# Designing a minibinder against an MqsA family antitoxin

The target is a type II toxin-antitoxin system MqsA family antitoxin from Cyanophyceae.

Target sequence: MVCHYCRKEGVQNRRITRTYGKGEDLLVIENIPVVSCPNCGERYLTAATLHEIERIKLQRKTLAVERLVEVASFPL

Starting binder: GTRTATVYVDLVDAKSKNDDNGETMVFEMIAVDGKITETQRSPKADVSPGRRATAVILDKDGNTMAFKIPPSELPNIEAAIVKNFREFLAQ

Computed backbone of the complex, before any changes:
Amino acid sequence: MVCHYCRKEGVQNRRITRTYGKGEDLLVIENIPVVSCPNCGERYLTAATLHEIERIKLQRKTLAVERLVEVASFPL
Amino acid sequence: GTRTATVYVDLVDAKSKNDDNGETMVFEMIAVDGKITETQRSPKADVSPGRRATAVILDKDGNTMAFKIPPSELPNIEAAIVKNFREFLAQ
Repeated sequence: MVCHYCRKEGVQNRRITRTYGKGEDLLVIENIPVVSCPNCGERYLTAATLHEIERIKLQRKTLAVERLVEVASFPL
Repeated sequence: GTRTATVYVDLVDAKSKNDDNGETMVFEMIAVDGKITETQRSPKADVSPGRRATAVILDKDGNTMAFKIPPSELPNIEAAIVKNFREFLAQ
């Protein structure tokens, strides 16, 4: 597998957790595959991964599980 | 002829080392005899100056091209996408 940016081989696969949206619409997606290139230093998501993220966002009521989260706020 | 592709845009906080918060934009691209139409399939995202944008074009035949969108182009991200899709078609 070659890097999308520098075209050299030797990219590494990593897993990250991201949040999407904010406040009451916050969605957490765990174990997202990320391509990391040690040659040029770029980190990116593949088209397949970005497609799956969009699918999860559209079908979140079916694919995500609800969990309680503590929220703290400074006064406005 | 007719060419189609999907452009996926990955927006992350430019200062974040871990890409902790993200946004996505998805555009459907159609070219008919060189005339390009783009349609945003996803809801609009925050393209503020604090975001970094990378994108990938993918067509139905598996041809692909990755590109970065510089911060100066983020306010008119559609123009950046059209420009890069035109480059994709020229290959």

All structures and binding outcomes here are computed predictions, and none comes from an assay.

## The binder's sheet and adjoining loop

Does the mutant with Val26 to Gly and Lys68 to Tyr bind the target less well than the starting design?

Result: Yes, it is predicted to bind less well. Gly26 nearly loses the contact that valine makes with the target's Glu54. Tyr68 still rests against the target's Tyr5 and Glu42, but trades lysine's salt bridge to Glu42 for a hydrogen bond, while the binder's Arg52 forms a salt bridge there instead. Either mutation could be responsible, and the starting binder remains the working design.

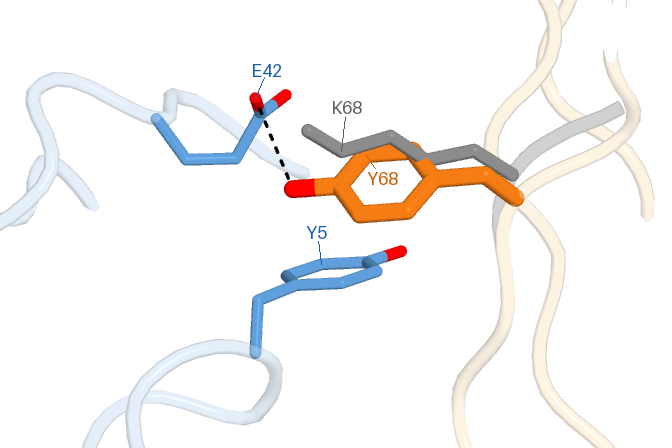
Lys68 to Tyr beside the target's Tyr5 and Glu42, with the old side chain in gray, the new one in orange and target residues in blue. Each close-up shows one of several predicted models, with close polar atoms joined by dashes; the text follows the consensus of the predictions, so the two can differ.

True or false: the Asp10 to Ser mutant would outperform the working design in binding.

Result: False, it is expected to underperform. Asp10, on the first strand, forms a salt bridge with the target's Arg18 and lies against Leu45 and Leu50. The mutant cannot be placed reliably on the target, plausibly because serine is shorter and has no charge to offer the arginine.

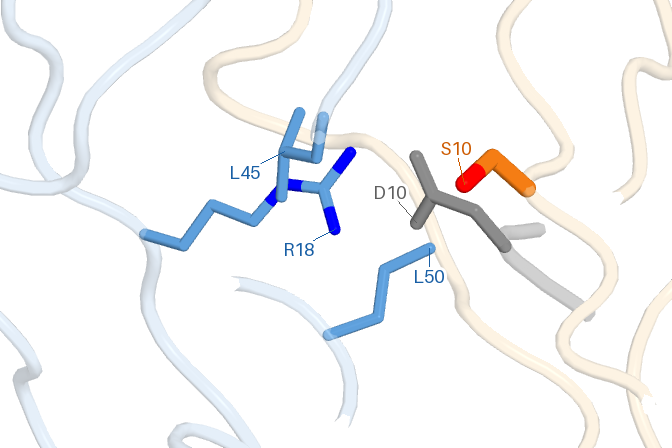
Asp10 to Ser, with the target's Arg18, Leu45 and Leu50.

Do Asp20 to Glu and Asn21 to Asp together make the binder less effective?

Result: No, it is predicted to be about equally effective. Glu20 keeps a backbone-to-backbone hydrogen bond with the target's Thr19, whereas Asp21 gives up asparagine's hydrogen bonds to that residue. The binder's Arg52 gains a salt bridge with the target's Glu42, which may compensate. Neither mutation is kept.

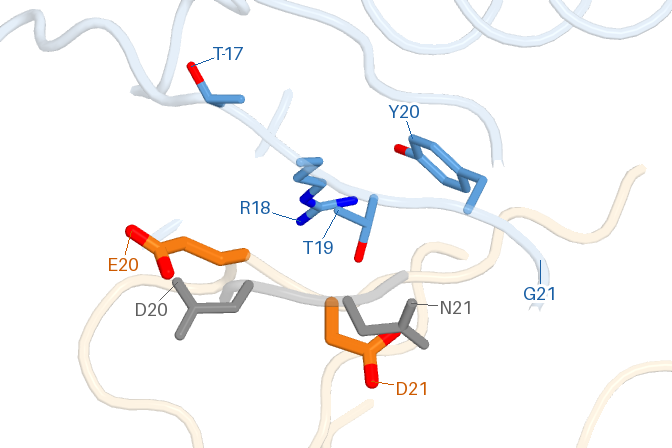
Asp20 to Glu and Asn21 to Asp, along the target's stretch from Thr17 to Gly21.

What is the likely effect of Tyr8 to Glu with Asp20 to His?

Result: Likely a large loss in binding. Tyr8 covers Ala47, Leu50 and His51 on the target's helix and hydrogen-bonds to His51, while Asp20 holds the target's Thr19 through its backbone. The mutant has no dependable bound arrangement. Putting a charge in place of a ring on a largely nonpolar patch could explain this, though His20 may contribute.

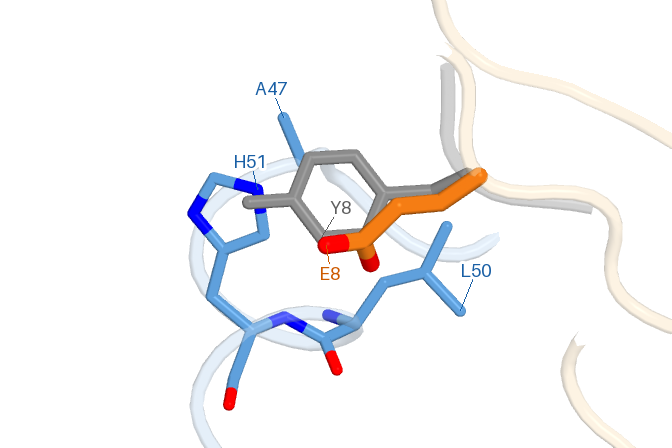
Tyr8 to Glu, with the target's Ala47, Leu50 and His51.

## The loop near the target's Thr19

Does the Gly22 to Ala mutant bind less well than the working design?

Result: No, it is predicted to bind better. Gly22 offers a backbone hydrogen bond to the target's Thr19, whereas Ala22 nestles against the target's Arg18 and Tyr20. The binder's Asp19 also switches from a backbone hydrogen bond to a salt bridge with Arg18. These gains seem to outweigh the contacts lost with the target's Arg43 and Leu45, and Ala22 enters the working design.

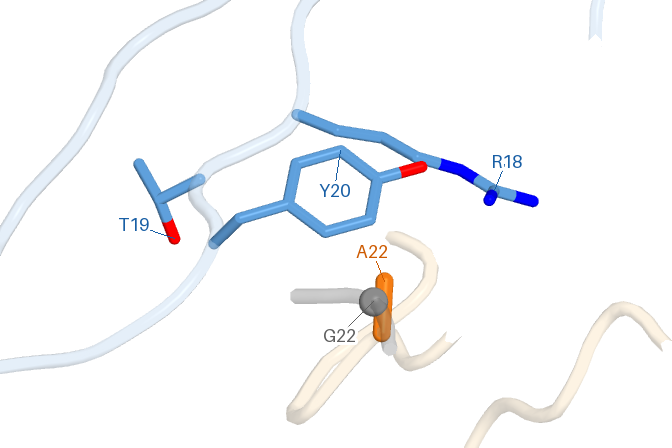
Gly22 to Ala, with the target's Arg18, Thr19 and Tyr20.

True or false: the mutant with Asn21 to Asp and Met65 to Thr would outperform the working design.

Result: False, its predicted binding is weaker. Asn21 now has no lasting contact, and Asp21 adds a salt bridge with the target's Lys22. Position 65 stays clear of the target with either side chain. Elsewhere, the binder's Arg52 and Thr54 let go of the target's Arg43 and Tyr5, while other contacts form, so the cause is unclear.

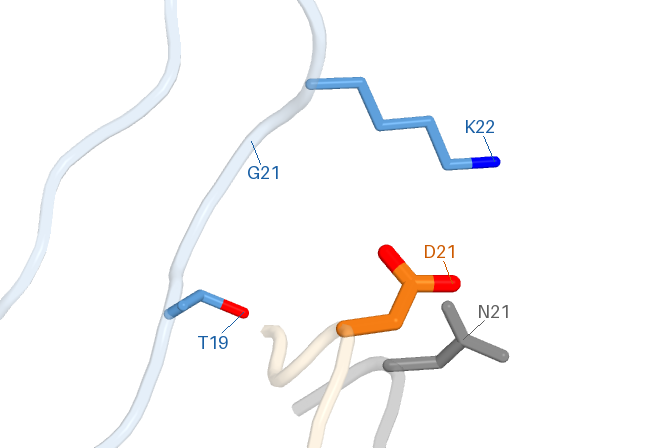
Asn21 to Asp, with the target's Thr19, Gly21 and Lys22.

Does Asn21 to Asp, paired with Thr64 to Glu, make the binder less effective?

Result: No, the two designs are modelled as about equally effective. Asp21 again pairs with the target's Lys22 and also makes backbone hydrogen bonds with Thr19. Glu64 only grazes the target's His4 and Ala47, where threonine has no stable contact. The binder's Arg52 and Thr54 lose the same contacts as before, and the working design stands.

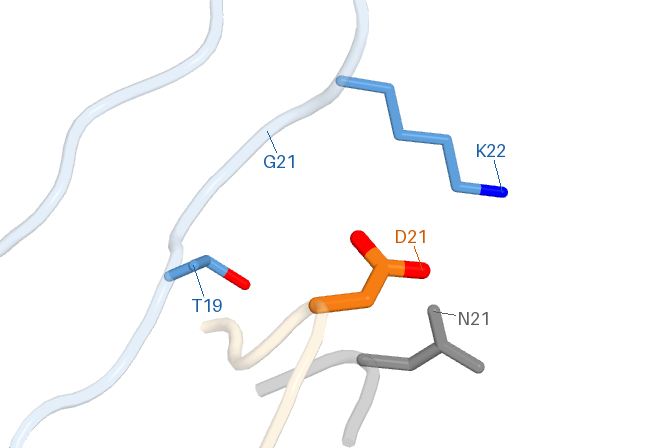
Asn21 to Asp in the Glu64 mutant, near the target's Thr19, Gly21 and Lys22.

What is the likely effect of Asn21 to Asp with Phe67 to Tyr?

Result: Likely no real change in binding, so neither is kept. Asp21 engages the target's Thr19 and Lys22, while either ring at position 67 merely brushes the target's Tyr5. The Lys22 salt bridge keeps appearing without a net gain, perhaps because exposed charges are already well satisfied by water. These ties also cast suspicion on Met65 to Thr for the earlier loss.

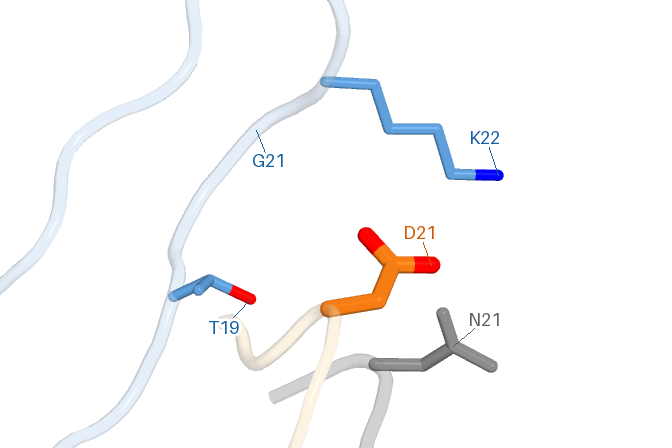
Asn21 to Asp in the Tyr67 mutant, near the target's Thr19, Gly21 and Lys22.

## The sheet against the target's helix and His4

Does the mutant with Val26 to Ile and Asn84 to Asp bind less well than the working design?

Result: No, stronger binding is predicted. Ile26 lies against the target's Glu54 as valine does, with an extra carbon that may improve the fit. Position 84, in the binder's helix, has no lasting target contact before or after. The binder's Tyr8 and Val56 gain packing on the target's Ala47 and Leu50, respectively. Neither mutation can be credited alone, and both are carried forward.

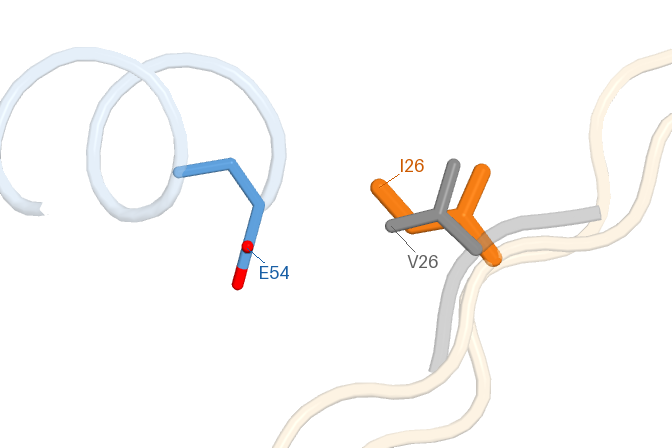
Val26 to Ile, with the target's Glu54.

True or false: the mutant with Tyr8 to Gln and Val12 to Ala would outperform the working design.

Result: False, it is expected to underperform badly, and its position on the target is uncertain. Val12 only skims the target's Arg18, so the likelier culprit is the loss of Tyr8 from the target's Ala47, Leu50 and His51. Glutamine can hydrogen-bond, but like glutamate it lacks the ring's broad face.

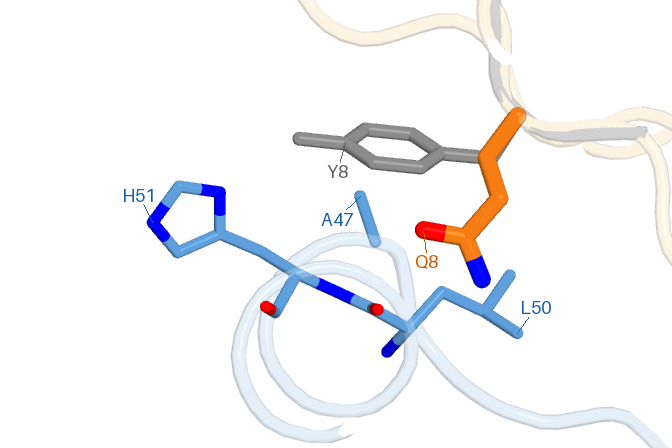
Tyr8 to Gln, laid onto the earlier design's pose, with the target's Ala47, Leu50 and His51.

Does Thr64 to Tyr make the binder less effective?

Result: Yes, it is computed to be less effective. Both side chains touch the target's His4, so the ring gains no new partner. Meanwhile the binder's Thr24 comes away from the target's Glu54, and its Thr54 loses a hydrogen bond to the target's Tyr5. The extra bulk may shift how the binder sits.

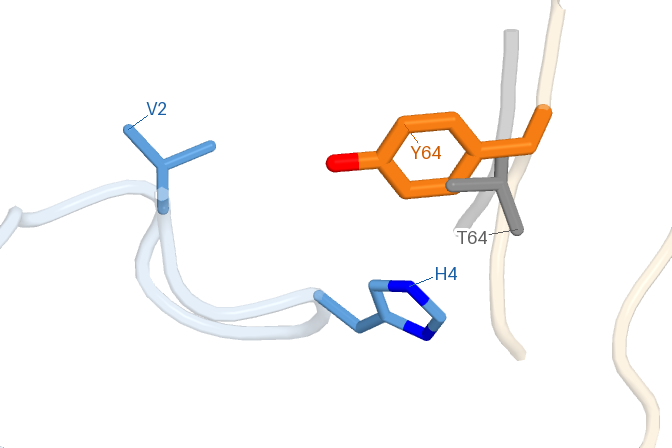
Thr64 to Tyr, with the target's Val2 and His4.

What is the likely effect of Val56 to Ala with Thr64 to Glu?

Result: Likely a gain in binding. Ala56 keeps valine's contact with the target's Ala47 but no longer reaches Leu50. Where threonine simply rests on the target's His4, Glu64 hydrogen-bonds to it and to the backbone of Ala47, packing against both. Glu64 brought no gain in the earlier mutant with Val56, so the smaller alanine may let the surfaces settle closer. Both mutations join the working design.

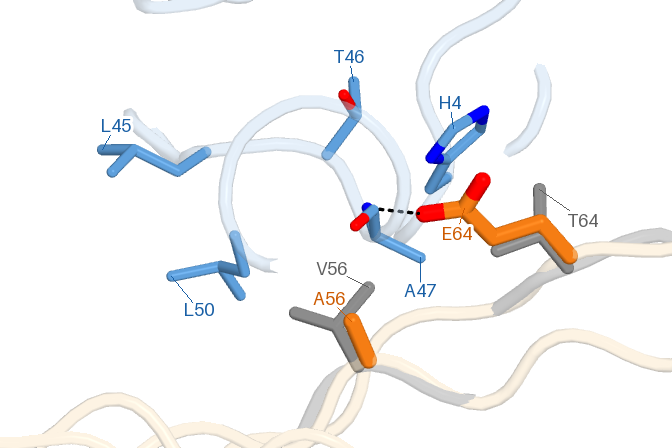
Thr64 to Glu and Val56 to Ala, with the target's His4, Leu45, Thr46, Ala47 and Leu50.

Does the mutant with Asp10 to Arg and Leu58 to Lys bind less well than the working design?

Result: Yes, far less well in the prediction. Arg10 touches the target's Leu45 but loses aspartate's contacts with Arg18 and Leu50, and the binder's Asp19 also parts from Arg18. Lys58 keeps leucine's contact with the target's Ala47 and adds Ala48. Repulsion between the arginines is a plausible cause, though a charge beside those alanines may hurt too.

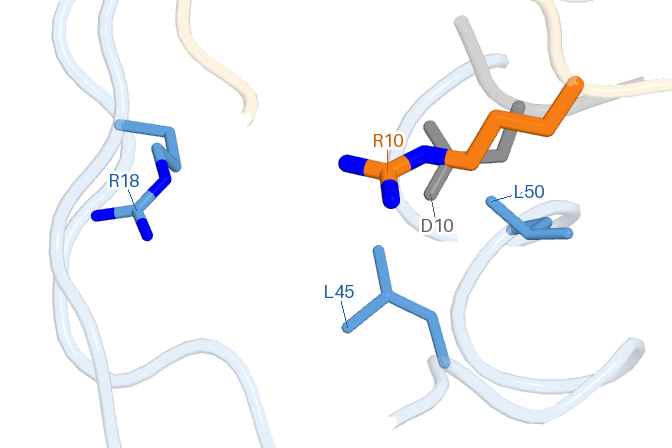
Asp10 to Arg, with the target's Arg18, Leu45 and Leu50.

## The strand beside the target's His4 and Tyr5

True or false: the Ala66 to His mutant would outperform the working design.

Result: False, the two are predicted to tie, and alanine stays. His66 preserves the backbone hydrogen bond with the target's His4 and the packing on His4 and Tyr5, and extends to Tyr44 and Thr46. The binder's Glu64 loses its side-chain bond to His4, and Lys68 its packing on Tyr5, which may cancel the benefit.

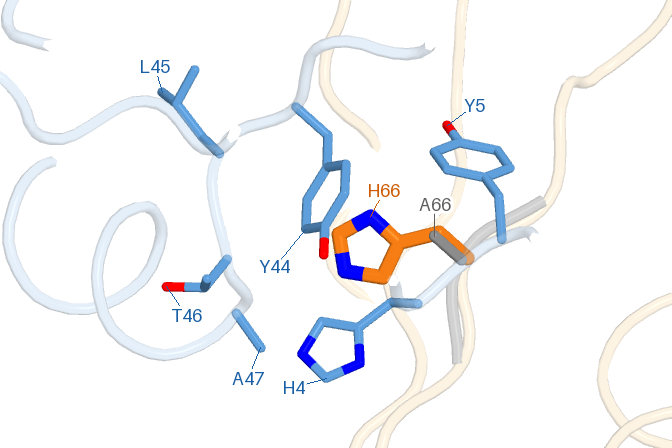
Ala66 to His, with the target's His4, Tyr5 and Tyr44 through Ala47.

Do Glu23 to Trp and Ala66 to Ser together make the binder less effective?

Result: Yes, it is predicted to be much less effective. Trp23, like glutamate, hardly reaches the target's Tyr20. Ser66 keeps the backbone bond to the target's His4 and the contact with Tyr5, but stops packing on His4, and the binder's Glu64 loses its hydrogen bond there. These modest shifts do not account for so large a drop, and either mutation could be behind it.

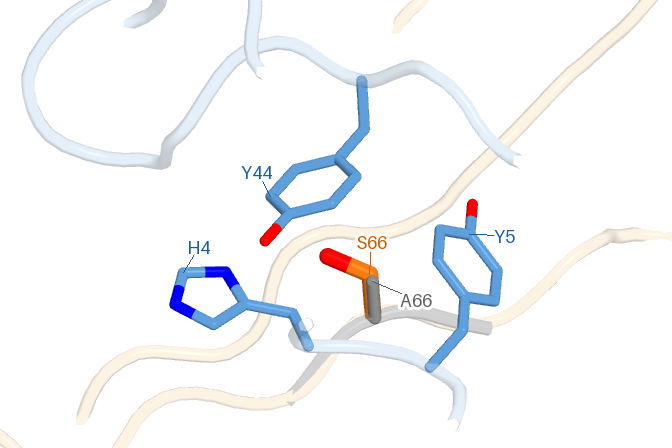
Ala66 to Ser, with the target's His4, Tyr5 and Tyr44.

What is the likely effect of Glu64 to Ala?

Result: Likely no real change in binding. Alanine gives up glutamate's hydrogen bonds to the target's His4 and Ala47, and is left just brushing His4. The binder's Thr54 regains its bond to the target's Tyr5, and Ala66 picks up the target's Tyr44. Glu64 stays, but its bonds appear dispensable and probably do not explain the earlier gain by themselves.

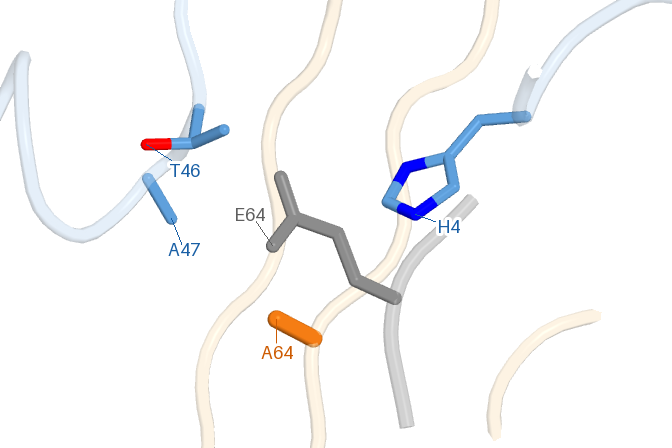
Glu64 to Ala, with the target's His4, Thr46 and Ala47.

## Around the target's Arg18

Does the Asp10 to Glu mutant bind less well than the working design?

Result: No, it is expected to bind about as well. The longer acid keeps both the salt bridge with the target's Arg18 and the contact with Leu50. Set beside the serine and arginine mutants, this suggests that negative charge matters more here than exact length. Asp10 is retained.

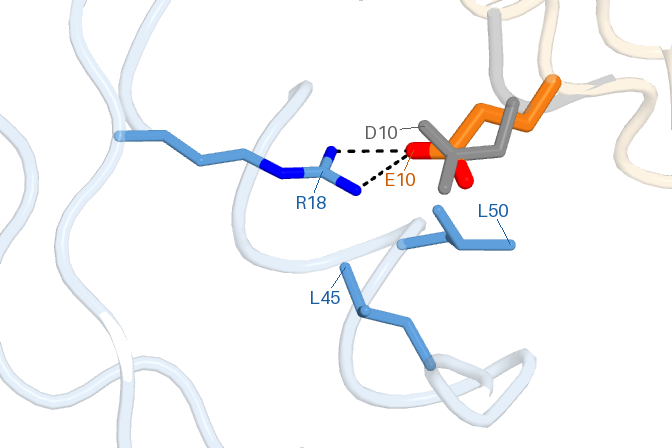
Asp10 to Glu, with the target's Arg18, Leu45 and Leu50.

True or false: the Ala22 to Val mutant would outperform the working design.

Result: False, it is predicted to fall far short. Valine touches the target's Arg18 and Tyr20 just as alanine does, and the only loss is the hydrogen bond from the binder's Thr24 to the target's Glu54. That hardly explains the size of the drop, but a branched side chain may crowd the site or strain the loop.

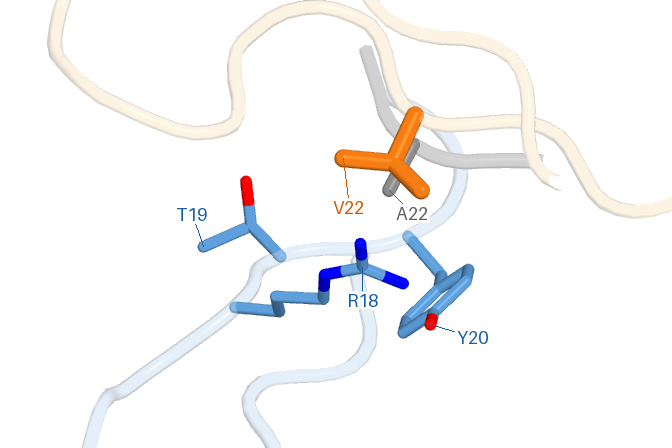
Ala22 to Val, with the target's Arg18, Thr19 and Tyr20.

## What the target wants from a binder

The best design carries Gly22 to Ala, Val26 to Ile, Val56 to Ala, Thr64 to Glu and Asn84 to Asp. It is predicted to bind far better than the starting design, with a confidently modelled interface.

Final binder: GTRTATVYVDLVDAKSKNDDNAETMIFEMIAVDGKITETQRSPKADVSPGRRATAAILDKDGNEMAFKIPPSELPNIEAAIVKDFREFLAQ

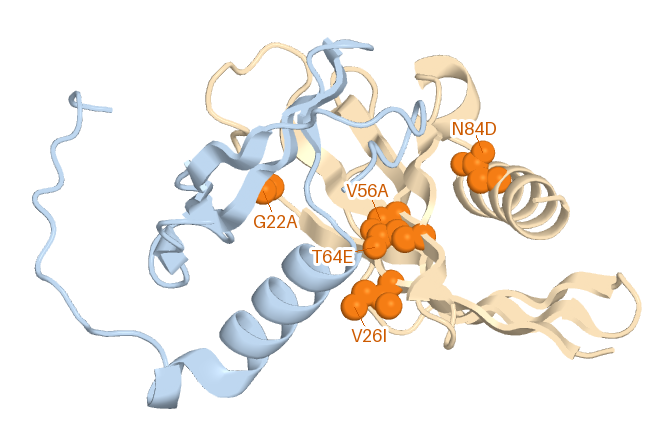
The final complex, with the target in pale blue, the binder in pale orange and side chains that differ from the start as orange spheres.

The predictions favor acidic side chains around the target's Arg18: Asp or Glu at binder position 10, supported by Asp19. Alanine at binder position 22 fits against the target's Arg18 and Tyr20, and does better than glycine and far better than valine.

Along the target's helix, they favor the binder's Tyr8 over Ala47, Leu50 and His51, with nonpolar Ala56 and Leu58 also meeting Ala47. The binder's Thr24 and Ile26 cover the target's Glu54. The support for Ala56 and Ile26 comes only from paired mutations.

Beside the target's His4 and Tyr5, binder position 66 supplies a backbone hydrogen bond and accepts Ala or His, while position 64 accepts Glu or Ala. The binder's Lys68 pairs with the target's Glu42.

The predictions argue against Ser at binder position 10, Val at 22 and Tyr at 64. Less directly, they warn against replacing the Tyr8 ring or putting a positive charge at position 10. Added contacts, such as a salt bridge to the target's Lys22, do not by themselves promise better predicted binding.